Substitutions in a minibinder against a DUF4398 domain-containing protein

Our target is a DUF4398 domain-containing protein from a Planctomycetaceae bacterium. Its site consists mainly of two helical stretches, the first rich in leucine and isoleucine, the second mixing small, hydrophobic and charged residues.

Here is the target: MRTHALYLSTICLGLLATIGLAQQGGKPEEDPREKLLGLREVRLSASVALEQRVEDAYDRGLATMAERLHAAELRFEAEFEMSDHDGRVELCRKAVERARTLERHAKGLEQAGASPIPYSLAKLHRLELEIELQKLLIEQQENQ

And here is our starting binder, 64 residues in three helices: MSSREMSKEIRRLYKEIKARLKEKGFPEYVIDLLDAAEYLAQSASEEDKEFVIEAFEKMLELLS

This is the structural model for those sequences.
């Protein structure tokens, strides 16, 4: 199941705002702040598209676990940078759950005779996300 | 309108919007965002495809 609806509506609304503002003042001047926001949106969109393509390829045996984890990491970093603290906590919680599922899948493959390397990579990926989540929760406690 | 018909309409609107953005000299990142929106819309639910059609129609109106 794909969960891209929020990004789709965000992109469309952003395009409408950008086009509308430009029509009032002619060709938009490239303000560094506006360009940075746009580049972050493009990076997020590209990471979502990449993850979808890599997952489809993985299901067909045309991509590796390493590539699948890398795509997930790129999307996580893009979403993380664009989120406030509460959003980052929620993002990490969801990412840990997805990582646990992927780790169990990779362990099942190893138990069925596949290489242990995919499981080791999935485990480290999950641990890094759990460490990040704990850092965010410690920061949250310190700011109470 | 069926999901297949909506996908064709989204593609048609996308091509028109992209041409108008290039004519008016919009930055490349705006065109990249349009590309991403069209890509994601093709696998979206019927409800989300309907939203995209409405948004794309408004974009064309703004660009006229």
């Amino acid at each position: 199941m794909r969960t891209h609806a929020l990004y789709l509506s965000t992109i469309c609304l952003g395009l409408l705002a950008t086009i509308g503002l430009a029509q009032q003042g002619g060709k938009p001047e490239e303000d560094p702040r506006e360009k940075l926001l746009g580049l972050r949106e493009v990076r997020l969109s590209a990471s979502v598209a990449l993850e979808q393509r890599v997952e489809d390829a993985y299901d067909r045996g045309l991509a590796t676990m390493a590539e699948r984890l890398h795509a997930a990491e790129l999307r996580f970093e893009a979403e993380f940078e664009m989120s406030d603290h509460d959003g980052r906590v929620e993002l990490c919680r969801k990412a840990v759950e997805r990582a646990r599922t992927l780790e169990r899948h990779a362990k099942g493959l190893e138990q069925a005779g596949a290489s242990p390397i995919p499981y080791s990579l999935a485990k480290l990926h999950r641990l890094e996300l759990e460490i990040e989540l704990q850092k965010l929760l410690i920061e949250q406690q310190e700011n109470q | 309108m069926s999901s297949r018909e909506m996908s064709k309409e989204i593609r048609r609107l996308y091509k028109e919007i992209k041409a108008r953005l290039k004519e008016k000299g919009f930055p490349e990142y705006v065109i990249d965002l349009l590309d991403a929106a069209e890509y994601l819309a093709q696998s979206a639910s019927e409800e989300d495809k309907e939203f995209v059609i409405e948004a794309f129609e408004k974009m064309l109106e703004l660009l006229s």

The binder's third helix lies against target Cys12, Leu16 and Ile19, while its second spans both stretches, touching target Ile11, Leu15 and Val42. Every structure here is predicted, and each outcome comes from comparing modelled interfaces, with nothing measured. Substitutions are always in the binder.

1. We begin with glutamate in place of Arg4, a first-helix residue with no lasting target contact. The modelled interaction stays about the same. Glutamate makes no contact either, so the charge reversal probably lies too far away to matter.

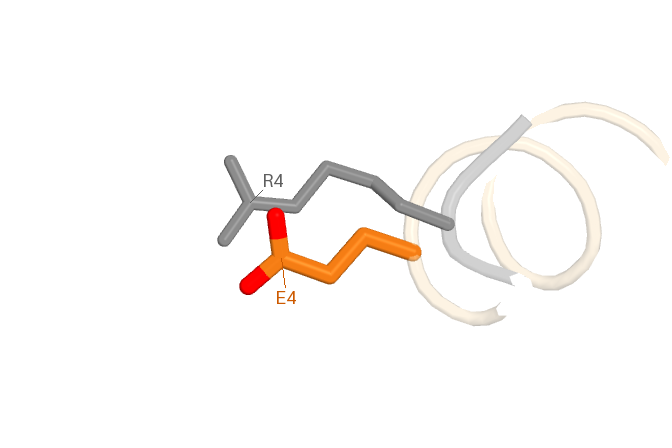
Glutamate in place of Arg4, with old side chains gray, new ones orange and target residues blue, though none is near enough to appear here. In every panel, a dashed line is a polar contact in that particular model; the text counts only contacts that most of the models share.

2. Next comes tyrosine in place of Ala36, which grazes target Ile11 and Ser45 from the second helix. By the model, binding is about as likely as before. The ring reaches target Val42 and Ala46, so there seems to be room, though filling it brings no evident gain.

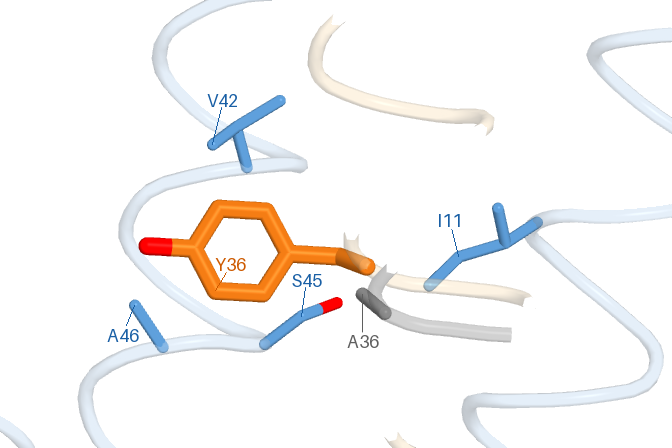
Tyrosine in place of Ala36, with target Ile11, Val42, Ser45 and Ala46.

3. Further along that helix, we put threonine in place of Tyr39, which touches target Ala49, and tyrosine in place of Leu40, which touches target His4. The predicted interaction holds level. Threonine only brushes target Ser45, while the new tyrosine meets His4, Tyr7 and Ile11; gains and losses may cancel.

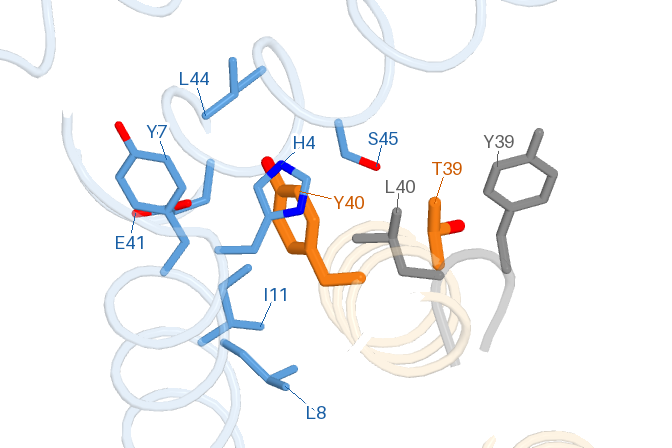
Tyrosine at 40 and threonine at 39, with target His4, Tyr7, Ile11 and Ser45.

4. Now take methionine in place of Phe26, a loop residue resting on target Ile19 and Ala22. The model finds little difference. Methionine keeps Ala22 and trades Ile19 for target Pro28, suggesting that either hydrophobic side chain can serve.

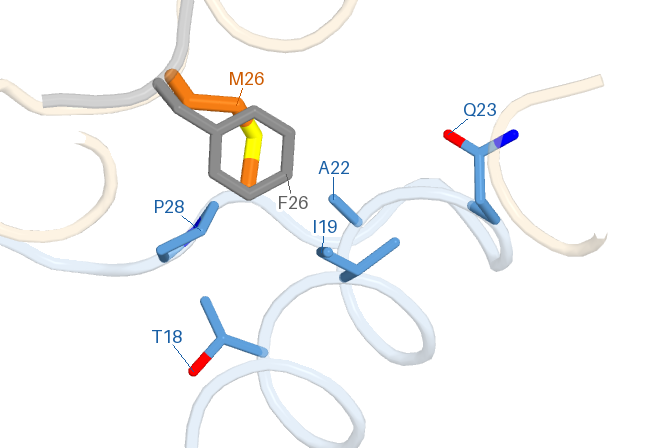
Methionine in place of Phe26, with target Ile19, Ala22 and Pro28.

5. This variant has methionine in place of Gly25, a loop residue without contacts, and arginine in place of both Phe51 and Lys58 in the third helix. Phe51 covers target Ser9, Cys12 and Leu13; Lys58 touches target Leu16. Predicted binding is essentially unchanged. Only Arg58 holds a contact, still with Leu16, so the ring at 51 appears dispensable.

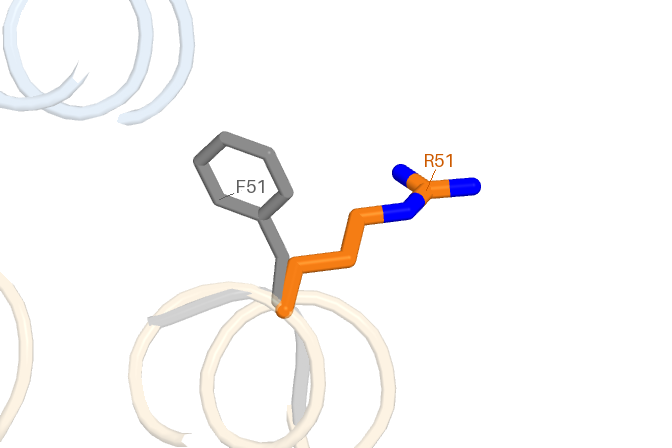
Arginine in place of Phe51, with the old binder laid onto the new pose and no target residue nearby.

6. What about isoleucine in place of Lys58, beside target Leu16? The modelled interaction is comparable. Isoleucine touches the same leucine, and lysine's carbon chain probably supplies enough nonpolar surface already.

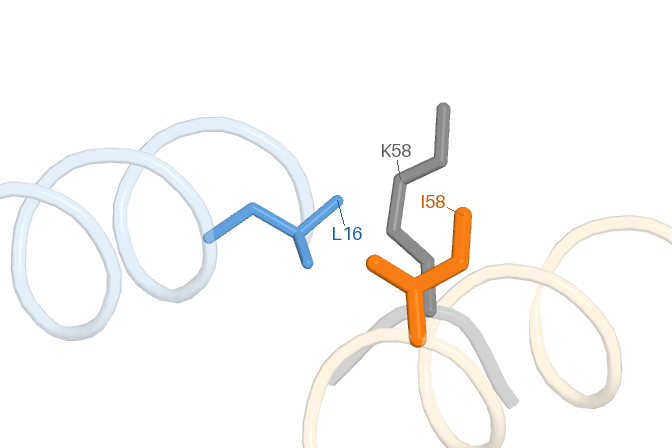
Isoleucine in place of Lys58, with target Leu16.

7. Back in the second helix, we have lysine in place of Leu34, which touches target Leu15, and isoleucine in place of Ala41, which touches target Leu8. The modelled interaction gets weaker. No reliable pose emerges; a buried charge or crowding could be responsible, and we cannot separate them.

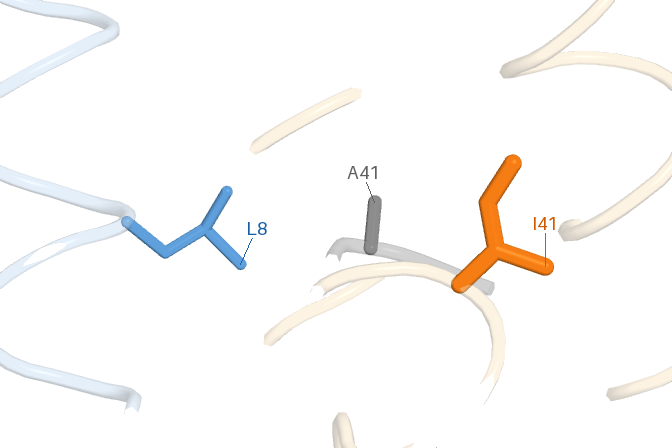
Isoleucine in place of Ala41, laid onto the earlier pose beside target Leu8.

8. Consider lysine in place of Leu33, proline in place of Ala41 and tyrosine in place of Leu62. Leu33 sits among target Ile11, Leu15, Glu41 and Val42, and Ala41 meets target Leu8. Leu62 touches target Ile19 and makes a backbone hydrogen bond with Gln23. This variant is less likely to bind, by the model. Its placement is uncertain, but charge among hydrophobic residues, proline in a helix and added bulk are all plausible causes.

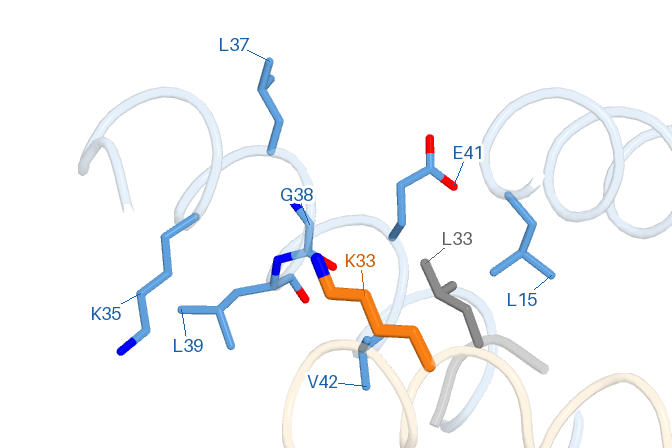
Lysine in place of Leu33, laid onto the earlier pose near target Leu15, Glu41 and Val42.

9. Here we put histidine in place of Tyr39, which leans on target Ala49. The prediction hardly moves. Histidine finds no lasting partner, suggesting that the tyrosine's contact contributes little in this design.

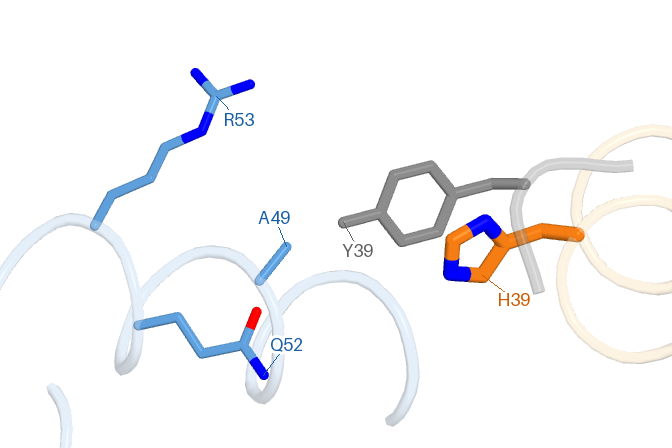
Histidine in place of Tyr39, with target Ala49, Gln52 and Arg53.

10. Now we pair methionine in place of Leu33, between the target's two stretches, with glycine in place of Asp48, which skims target Ala5 and Leu8 from the third helix. The modelled interaction gets stronger, and both substitutions enter the best design so far. Methionine touches target Ile11, Gly14, Leu15, Gly38 and Val42, while glycine just grazes Leu8. A flexible chain may fit the space beside the target's glycines, or removing a charge near Leu8 may help.

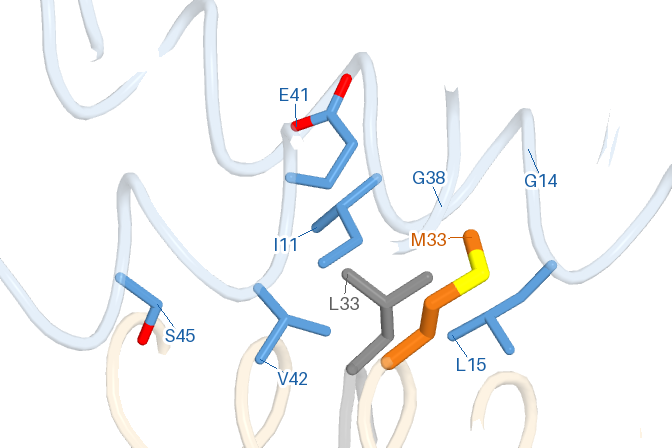
Methionine in place of Leu33, with target Ile11, Gly14, Leu15, Gly38 and Val42.

11. To that design we add glutamate in place of Arg4, tyrosine in place of Ala36 and phenylalanine in place of Leu40. Arg4 has no target partner, Ala36 brushes target Ile11 and Ser45, and Leu40 now touches target Leu8 and Ser45. Binding becomes more likely, by the model, and we carry all three forward. Tyrosine lies against target Ser45 and Ala46, phenylalanine meets His4, Leu8, Ser45 and Val48, and glutamate stays clear. The first two substitutions were neutral earlier, which points toward phenylalanine or the combination, without isolating either.

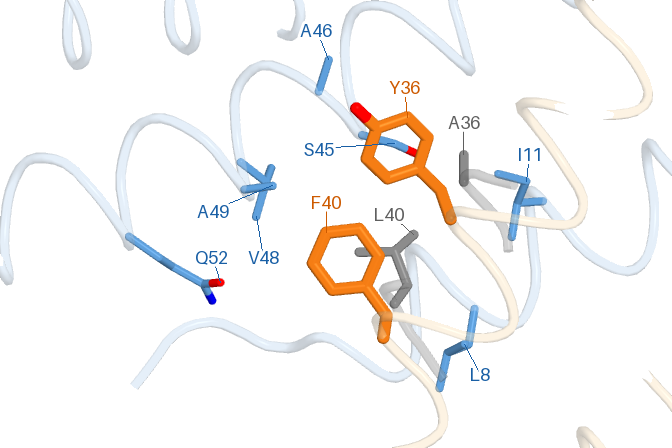
Phenylalanine at 40 and tyrosine at 36, with target Leu8, Ser45, Ala46 and Val48.

12. Next are tryptophan in place of Tyr29, methionine in place of Phe40 and serine in place of Leu62. Tyr29 touches target Lys35, Gly38 and Leu39, Phe40 bridges both stretches, and Leu62 covers target Ile19. The predicted interaction weakens. Tryptophan shifts toward target Glu29 and Glu34, methionine reaches only His4 and Tyr7, and serine keeps the backbone bond with Gln23 but loses Ile19. Reduced hydrophobic contact is a likely cause.

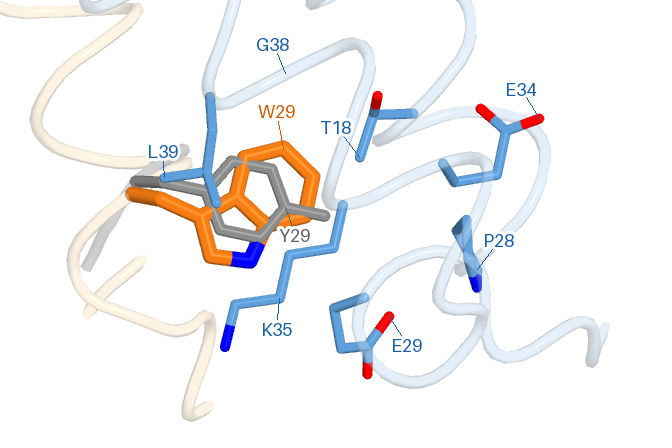
Tryptophan in place of Tyr29, with target Glu29, Glu34, Lys35 and Gly38.

13. We turn to histidine in place of Tyr36, which touches target Ser45 and Ala46, and leucine in place of Ala37, which lightly meets target Leu8, Ile11, Cys12 and Leu15. By the model, this variant is far less likely to bind. It has no dependable pose. Leucine may overfill alanine's enclosed space, although losing tyrosine could also matter.

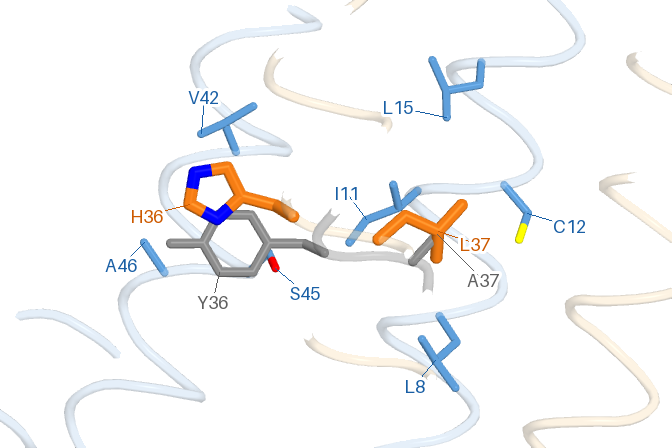
Histidine at 36 and leucine at 37, with target Leu8, Ile11, Leu15 and Ser45.

14. Take leucine in place of Phe51, now against target Ser9 and Cys12. Little changes in the modelled interaction. Leucine retains only Ser9, again suggesting a tolerant position.

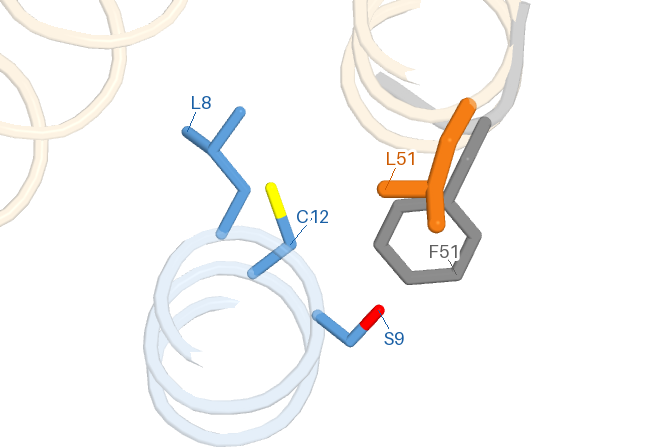
Leucine in place of Phe51, with target Leu8, Ser9 and Cys12.

15. This variant combines methionine in place of Leu21, aspartate in place of Met33 and isoleucine in place of Leu63. Both leucines touch target Ile19, and Met33 touches target Ile11, Gly14 and Leu15. The modelled interaction gets much weaker. The binder cannot be placed reliably; burying aspartate's charge is a likely cost, though the other substitutions may contribute.

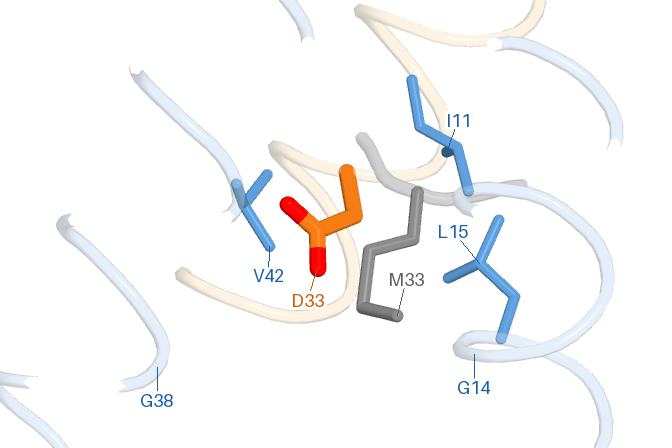
Aspartate in place of Met33, with target Ile11, Gly14 and Leu15.

16. Now we try only tyrosine in place of Met33, against target Ile11, Gly14 and Leu15. Binding becomes far less likely, by the model. There is no trustworthy pose to inspect, but the rigid ring is probably too bulky for this space.

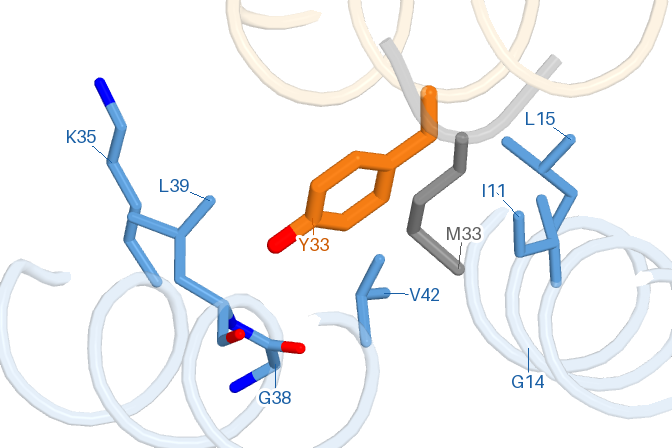
Tyrosine in place of Met33, with target Ile11, Leu15, Gly38 and Val42.

17. In the first helix, we put glutamate in place of Ser3, which has no regular target contact. Predicted binding stays much as it was. Glutamate also lies outside the interface, which presumably explains the result.

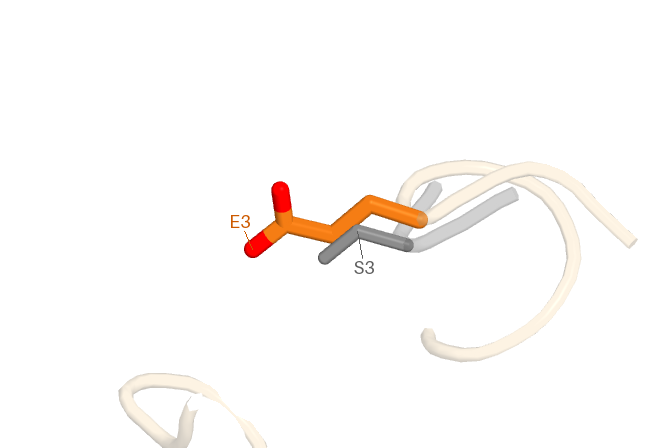
Glutamate in place of Ser3, with no target residue close enough to draw.

18. Then comes glutamine in place of Met33, beside target Ile11, Gly14 and Leu15. The modelled interaction gets stronger, making this the best design so far. Glutamine touches target Ile11, Leu15 and Val42 and forms a hydrogen bond with Ser45. Nearby, binder Tyr36 gains target Ala49, and binder Phe40 exchanges target Ser45 for Tyr7 and Ile11. A slender, uncharged chain apparently preserves the fit while offering serine a polar partner.

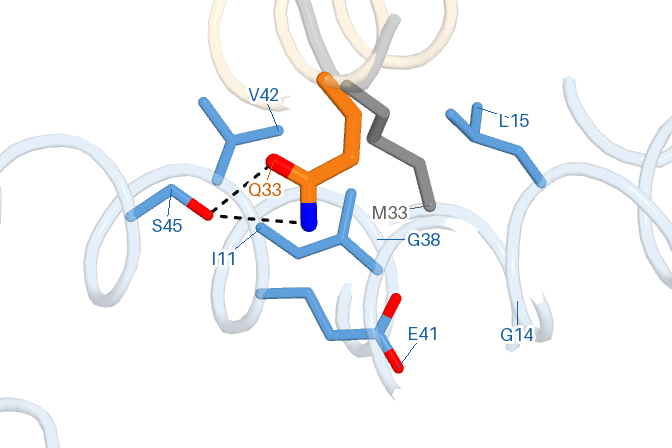
Glutamine in place of Met33, with target Ile11, Leu15, Val42 and Ser45.

19. Consider glutamate in place of Asp32, valine in place of Ala55 and methionine in place of Lys58. The old residues touch target Val42, Cys12 and Leu16, respectively. By the model, binding is about equally likely, so we keep none of them. Those contacts persist and valine adds Leu16, but the extra contact yields no evident benefit.

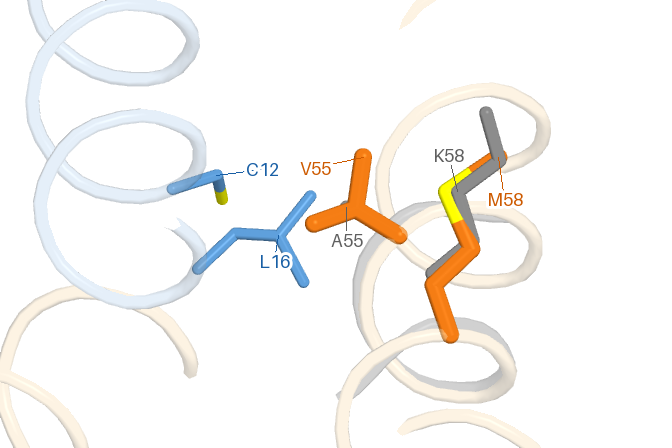
Valine at 55 and methionine at 58, with target Cys12 and Leu16.

Our best design overall is variant 18, far more likely to bind than the start, by the model. It carries Glu4, Gln33, Tyr36, Phe40 and Gly48.

Here is its sequence: MSSEEMSKEIRRLYKEIKARLKEKGFPEYVIDQLDYAEYFAQSASEEGKEFVIEAFEKMLELLS

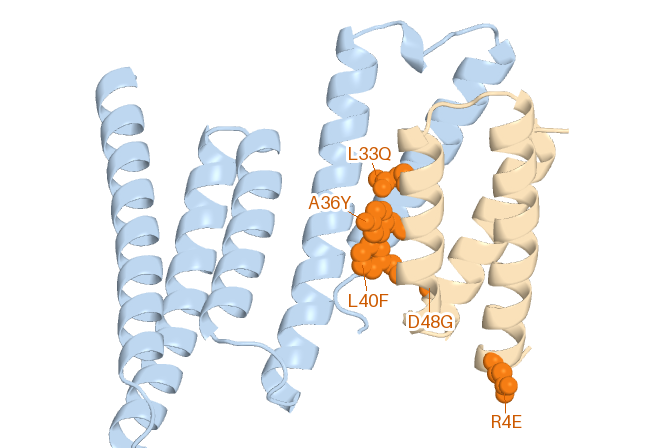
The final complex, with the target pale blue, the binder pale orange and side chains that differ from the start as orange spheres.

So what does this target want? The predictions favor a slender, uncharged side chain at binder position 33, with glutamine, bonded to target Ser45, the best of those tried. They favor aromatic rings at 36 and 40 in combination, covering the target from His4 and Tyr7 across to Ala46 and Ala49. The favored design also keeps hydrophobic binder residues Leu21, Leu34, Met59, Leu62 and Leu63 around target Leu15 and Ile19. Binder positions 3, 4, 39, 51 and 58 look tolerant.

The predictions argue against a bulky ring at 33. With less certainty, because these substitutions came in groups, they also discourage charge at 33 or 34, larger residues in place of Ala37 or Ala41, proline in the second helix, and a small polar residue at 62.